# Substitutions in a minibinder against a SnoaL-like protein

The target is a SnoaL-like protein from Ilumatobacter fluminis.

Target sequence: MTVTGPDADAIRAVLHDYARGVDDRDWKRVERCYHADAVDDHGVYVGDPAGLVAHFDEHLAGVYDGTLHVMTGSDLRRVDDTTIDSSTLCLALHWPPAGSGGRHLVMVADYDDRFERRDDAWRIARRTVRVHMAEEFDAASEVWPLLDRFRRSEP

Starting binder: GMTDEEAMEAVKKFRKEAEDPDADLLEIAKKIIKILKENPGLSQETKQELLKLHREINPNGLV

The predicted pose of the binder on its target:
């Protein structure tokens, strides 16, 4: 079955909101990507979206100063009028706290999602994360001062 | 607080625990974060070893 038009646009907007929400540490934006009763399977964490954002705050935001989730185009497969399954490839960049001596991390993963339309809103009802690779690297220190121009400001 | 030597002993213990297919990896990840939070005076090298193990046992939670 073909997925086109407003449904595809809405689903891709949700995937964009997830990436921006995580990278901005905007946990409300991340949580709104899901139906409240959704199940997110991130492997070590499996549970609802409220628990997921708490997990991210502790285990992702507490460890890395920043992330960039680069979402690719999604393969969309319609199941019925209110259900669309998707697979989305993500390249995720992570950098350690400034001055920590930590290493940068690049990951490639797929998000396998079931989207459901409820009350005229498409949101994630189930997600499974499949990590394909994770690689650490050392960044050249001479180039990283320029990145401060593009990082979120802190109070 | 915990010394660098005590923290590295904890890393060794957690690595061995994580090799068990029945290990509760979320609980180990929580313990690592707790050590890091409670012991800001650990050396940078020791903190890096804790963080390396945390990444190894909880990679899906990074995306």
């Amino acid at each position: 079955m073909t997925v086109t038009g407003p449904d595809a646009d809405a689903i891709r907007a949700v995937l964009h909101d997830y990436a921006r929400g995580v990278d901005d540490r905007d946990w409300k934006r991340v949580e709104r990507c899901y139906h409240a009763d959704a199940v997110d399977d991130h492997g070590v964490y499996v549970g609802d979206p409220a628990g997921l954002v708490a997990h991210f705050d502790e285990h992702l935001a507490g460890v890395y100063d920043g992330t960039l989730h680069v979402m690719t185009g999604s393969d969309l497969r319609r199941v019925d009028d209110t259900t669309i399954d998707s697979s989305t490839l993500c390249l995720a960049l992570h950098w350690p706290p400034a001055g920590s001596g930590g290493r940068h991390l690049v990951m490639v993963a797929d998000y396998d999602d079931r989207f459901e339309r409820r009350d005229d809103a498409w949101r994630i009802a189930r997600r499974t994360v499949r990590v394909h690779m994770a690689e650490e690297f050392d960044a050249a220190s001479e180039v990283w001062p320029l990145l401060d121009r593009f990082r979120r400001s802190e109070p | 607080g915990m010394t660098d030597e005590e923290a590295m002993e904890a890393v060794k213990k957690f690595r061995k625990e994580a090799e068990d297919p029945d290990a509760d990896l979320l609980e180990i990840a929580k313990k690592i974060i707790k050590i890091l939070k409670e012991n800001p005076g650990l050396s940078q090298e020791t903190k890096q070893e804790l963080l390396k193990l945390h990444r190894e046992i909880n990679p899906n939670g990074l995306v």

However plausible they look, all structures and binding effects described here are computed predictions, not measurements.

## Trial 1: H54Q

With H54Q, the modelled interface deteriorates sharply. In the starting design, His54 on binder helix 3 rests against the target's His59 and hydrogen-bonds to it. Glutamine can also form hydrogen bonds but has no flat ring, so shape may matter as well as polarity. The variant cannot be placed reliably on the target, which leaves its own contacts unknown.

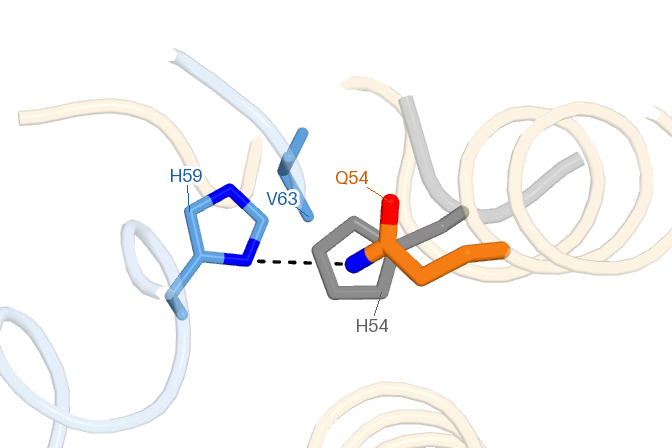
H54Q beside target His59 and Val63, with the old side chain gray, the new one orange and target residues blue. In every panel, a dashed line is a polar contact in that particular model; the description keeps to bonds found in a majority of the models.

## Trial 2: I33L and Q44A

Combining I33L and Q44A gives a binder predicted to bind more weakly than the start. Ile33 on helix 2 only grazes the target's Glu58, His59 and Val63, while Gln44 on helix 3 lies against Gly101 in a target loop. Leucine moves a branch point, and alanine removes a long polar side chain. With the variant's placement uncertain, this trial cannot separate their effects.

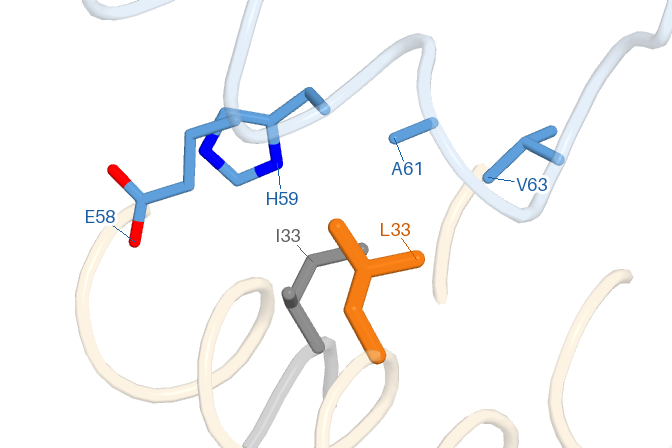
I33L with target Glu58, His59 and Val63.

## Trial 3: G61A

G61A makes the modelled interface deteriorate. The binder's Gly61, near the end of helix 3, sits just within reach of target His42, His55, Phe56 and Leu60. No dependable binding geometry emerges for alanine. Perhaps even a methyl group crowds this spot, or the backbone needs glycine's freedom to bend.

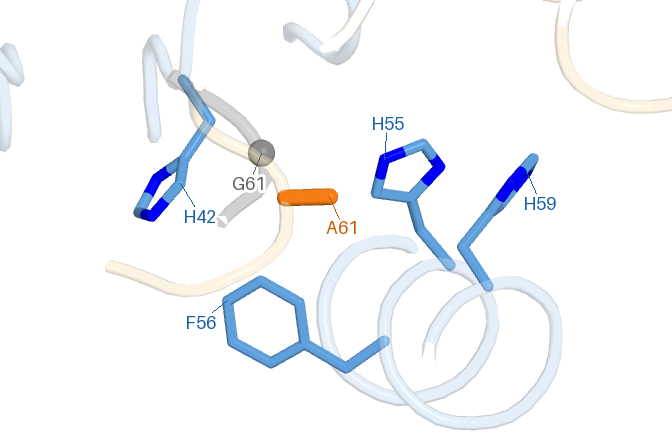
G61A among target His42, His55, Phe56 and His59.

## Trial 4: V63T

After V63T, the binder is predicted to bind much more weakly. Val63, its last residue, nestles against target Met107, Ala109 and Tyr111, while its backbone hydrogen-bonds to Tyr18, His69 and Tyr111. Threonine has nearly the same shape but swaps a methyl for a hydroxyl. Its position is unresolved, though a polar group plausibly suits these nonpolar contacts poorly.

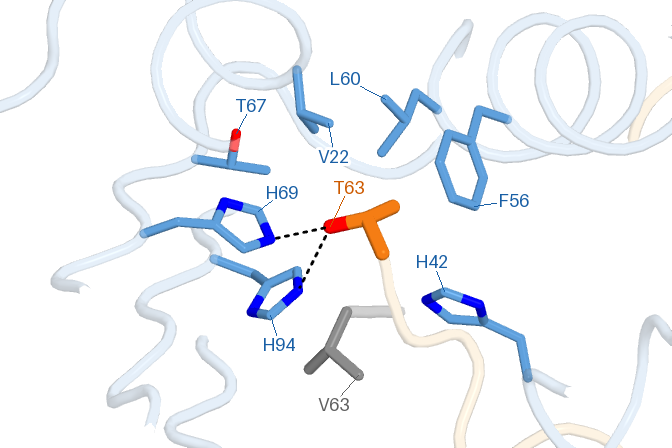
V63T with target residues including Phe56, Leu60, His69 and His94.

## Trial 5: N58F

The modelled interface deteriorates with N58F. Asn58 on binder helix 3 touches target Val44 and hydrogen-bonds to target His55. Phenylalanine is much bulkier and cannot supply that bond. Either difference could matter, as the model does not settle on a bound arrangement.

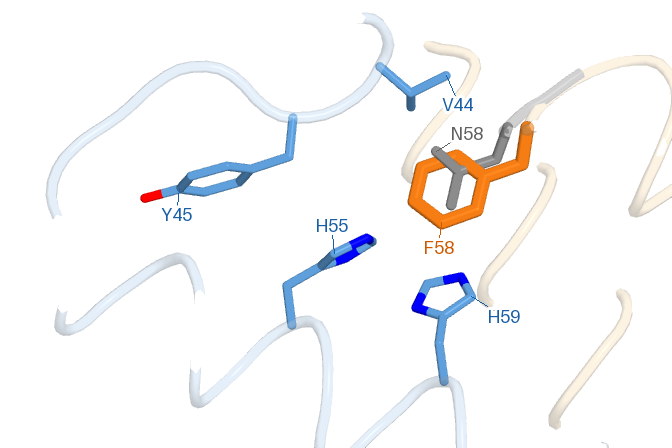
N58F near target Val44, Tyr45, His55 and His59.

## Trial 6: R55T

R55T is predicted to weaken binding. Arg55 on binder helix 3 lies along target Leu105 and Glu136, forming a salt bridge with the latter. Threonine is short and uncharged, so loss of that pairing is a likely cause, although the variant's contacts remain uncertain.

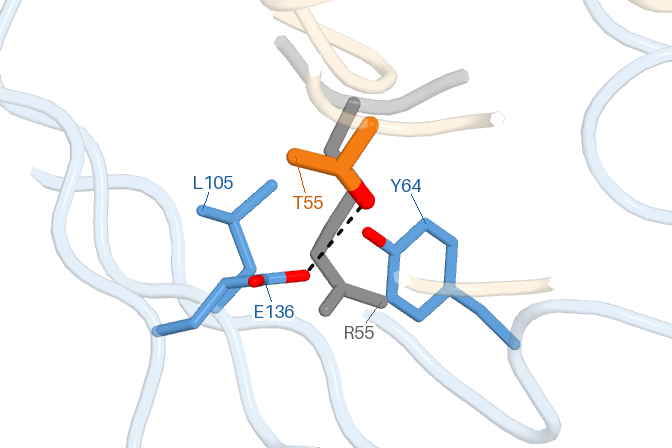
R55T with target Tyr64, Leu105 and Glu136.

## Trial 7: A29M and I57E

When A29M and I57E are made together, the modelled interface deteriorates badly. Ala29 on helix 2 merely brushes target His59, and Ile57 on helix 3 does the same with target Val44. Such faint contacts do not explain the result, and the variant has no trustworthy placement. Added bulk or the new charge could be responsible, possibly by disturbing the binder's own fold.

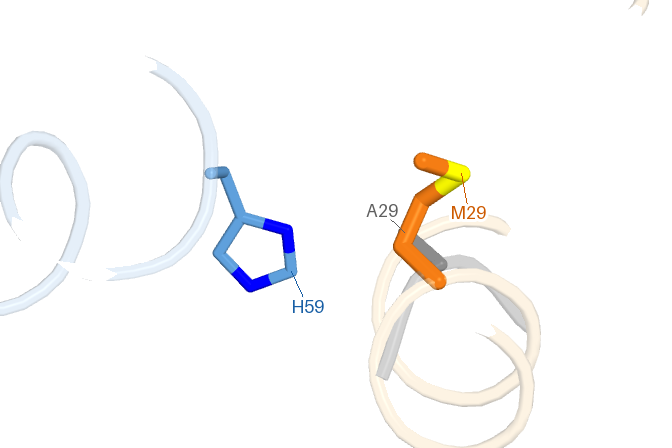
A29M near target His59, with the variant laid onto the earlier design's pose.

## Trial 8: R55A

With R55A, the binder is predicted to bind more weakly. Alanine generally suits helices, but it can neither pair with target Glu136 nor match arginine's reach toward target Leu105. The bound geometry is again unclear. Taken with threonine, this suggests that the position benefits from length, positive charge or both.

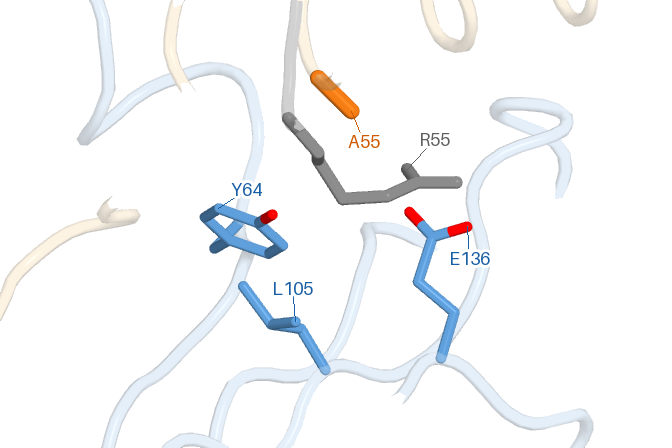
R55A with target Tyr64, Leu105 and Glu136.

## Trial 9: L26Q and P59I

With L26Q and P59I, the modelled interface improves greatly. On helix 2, Leu26 leans on target Val44, whereas Gln26 rests against target His55 and hydrogen-bonds to it. On helix 3, Pro59 hardly reaches target Met107 and Val131, whereas Ile59 makes solid contact with Met107 and Ala134. The binder's Asn58 also loses touch with target Val44 and gains a hydrogen bond to the backbone of target His59.

Both substitutions make chemical sense: an amide meets a histidine, and a hydrocarbon side chain covers a nonpolar patch. Neither is tested alone, so the credit belongs to the pair. Both are carried forward in the best design so far.

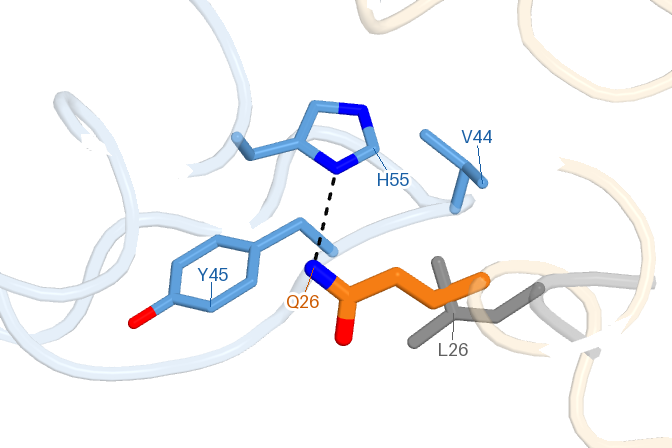
L26Q beside target Val44, Tyr45 and His55.

## Trial 10: A29Q and G61N

Adding A29Q and G61N yields a variant predicted to bind far more weakly than the best design so far. Both replace tiny residues that scarcely meet the target, Ala29 near its His59 and Gly61 near its His42, Val44, Phe56 and Leu60. Crowding would fit the earlier substitutions at these positions, but without a reliable complex neither can be singled out.

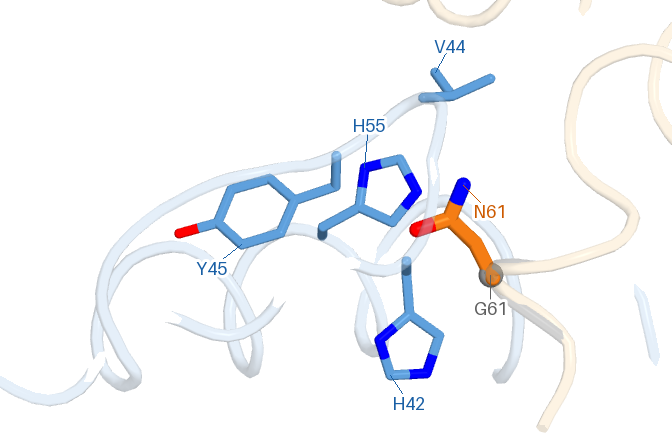
G61N among target His42, Val44, Tyr45 and His55.

## Trial 11: N58V

N58V causes the modelled interface to deteriorate. The binder's Asn58 hydrogen-bonds to target His55 and the backbone of target His59, while Val58 offers only nonpolar contact with target Val44.

Other binder residues adjust. Gln26 leaves target His55 and bonds to the backbone of Val44, Gly61 gains a backbone hydrogen bond with target His42, and Asn60 loses its packing against target Val129. The new bonds apparently do not make up for the losses. Like phenylalanine, valine points to a need for a polar partner for target His55.

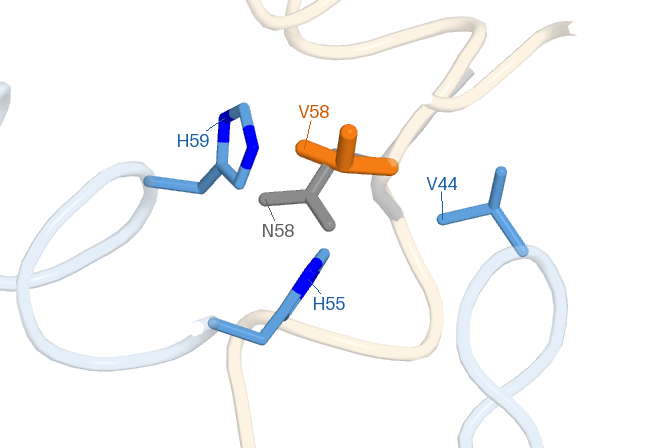
N58V with target Val44, His55 and His59.

## Trial 12: I59Y and G61V

The pair I59Y and G61V is predicted to bind much more weakly. Tyrosine puts a large ring where the binder's Ile59 fits against target Met107 and Ala134, and valine adds a branched side chain where Gly61 has none. The variant cannot be positioned with confidence. Alanine already fares poorly at position 61, so this says little about tyrosine itself.

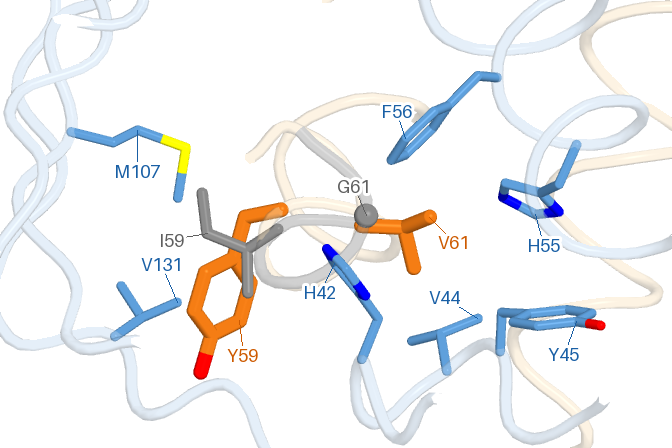
G61V and I59Y with target residues including His42, Phe56, Met107 and Val131.

## Trial 13: R55P and L62E

Under R55P and L62E, the modelled interface deteriorates severely. Proline removes the binder's salt bridge to target Glu136 and can disrupt helix 3. Glutamate brings charge to where the binder's Leu62 sits against target Leu60, Tyr64 and Met107, with its backbone bonded to His94. Either could be costly, and no credible complex is available to tell them apart.

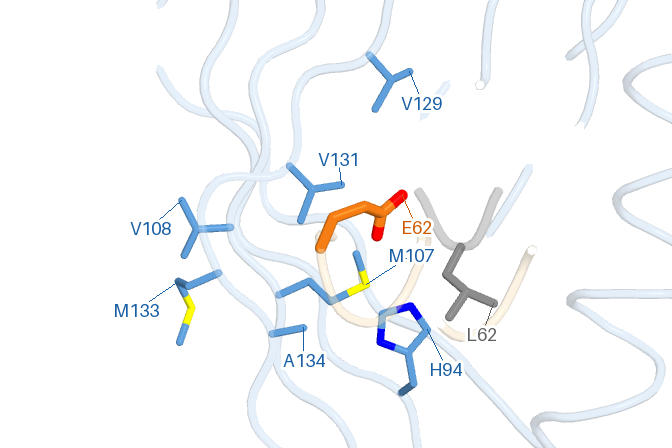
L62E near target His94, Met107 and Val131, with the variant laid onto the earlier design's pose.

## Trial 14: N58H and N60I

N58H together with N60I gives far weaker predicted binding. Histidine is polar but may not reproduce the bonds from the binder's Asn58 to target His55 and His59. Asn60 on helix 3 contacts target His42 and Val129 and hydrogen-bonds to the Val129 backbone, which an isoleucine side chain cannot do. The new contacts are undetermined, as is each substitution's share of the loss.

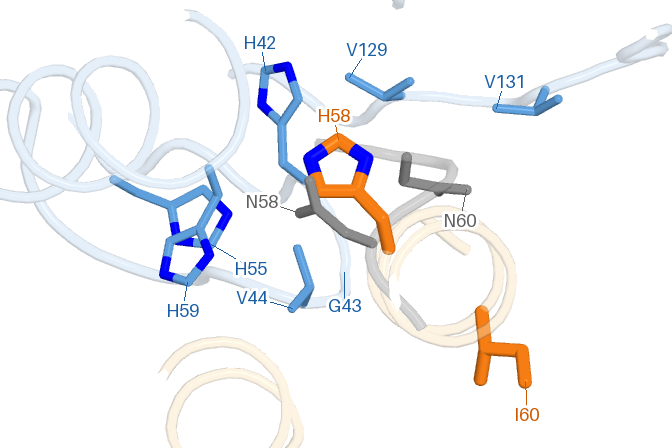
N60I and N58H near target His42, His55, His59 and Val129, with the variant laid onto the earlier design's pose.

## Trial 15: I33L

With I33L alone, the binder is predicted to bind more tightly than the best design so far. Where Ile33 only skims target Glu58, His59 and Val63, Leu33 settles against them, probably because it branches farther from the backbone. The binder's Gln44 gains a hydrogen bond to the backbone of target Ser100, and its Leu62 now presses against target His94. The bond from binder Gln48 to the backbone of target Gly101 is lost.

I33L is carried forward. This casts suspicion on Q44A in trial 2, although that variant also lacks Gln26 and Ile59.

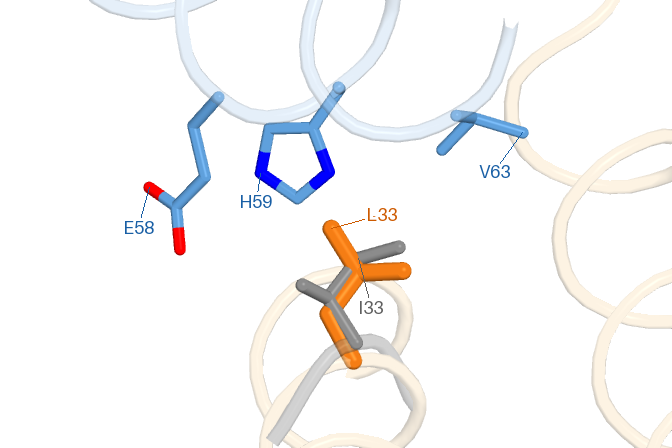
I33L with target Glu58, His59 and Val63.

## Trial 16: H54F

The modelled interface deteriorates steeply with H54F. Phe54 keeps contact with target His59 and also reaches target Val63, but the hydrogen bond to His59 disappears, and the binder's Leu62 no longer packs against target His94. Glutamine offers polarity without a ring and phenylalanine a ring without polarity, so the site seems to favor histidine for having both.

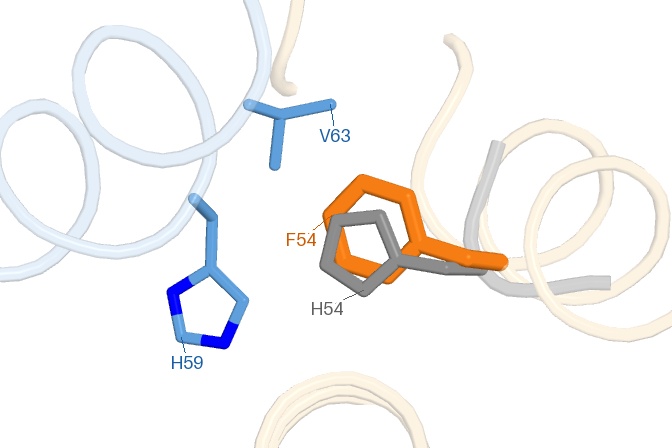
H54F beside target His59 and Val63.

## The final design

The best design overall carries L26Q, I33L and P59I. Its interface is modelled with confidence, and it is predicted to bind much more tightly than the start.

Final binder: GMTDEEAMEAVKKFRKEAEDPDADLQEIAKKILKILKENPGLSQETKQELLKLHREININGLV

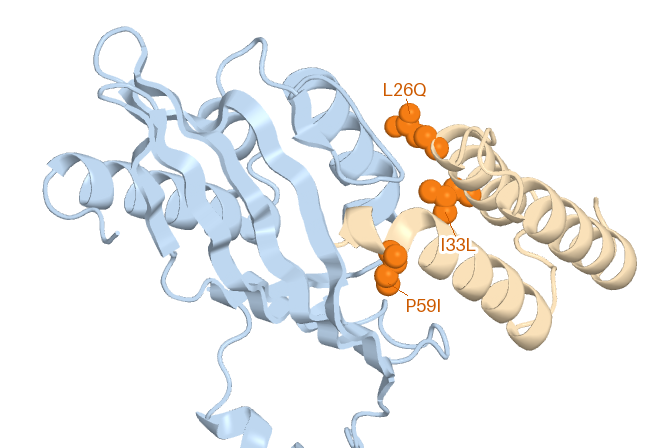
The final complex, with the target pale blue, the binder pale orange and side chains that differ from the start as orange spheres.

## What this target wants from a binder

The predictions favor specific polar partners along the target helix bearing His55 and His59: histidine at binder position 54, asparagine at 58 and glutamine at 26, the last tested only alongside Ile59. Leucine at 33 adds packing against the same helix, and arginine at 55 pairs with target Glu136.

At the binder's C-terminal end, they favor nonpolar Ile59, Leu62 and Val63 around target Met107, with glycine kept at 61. Binder Asn60 bonds to the backbone of target Val129, and Gln44 and Gln48 to that of Ser100, though none of these is tested alone.

The substitutions to avoid, on these predictions, are those that replace His54, put a hydrophobic residue at 58, shorten Arg55, add a side chain at 61 or introduce a hydroxyl at 63. Larger residues at 29 and a charge at 62 are also suspect, but that evidence comes only from paired substitutions.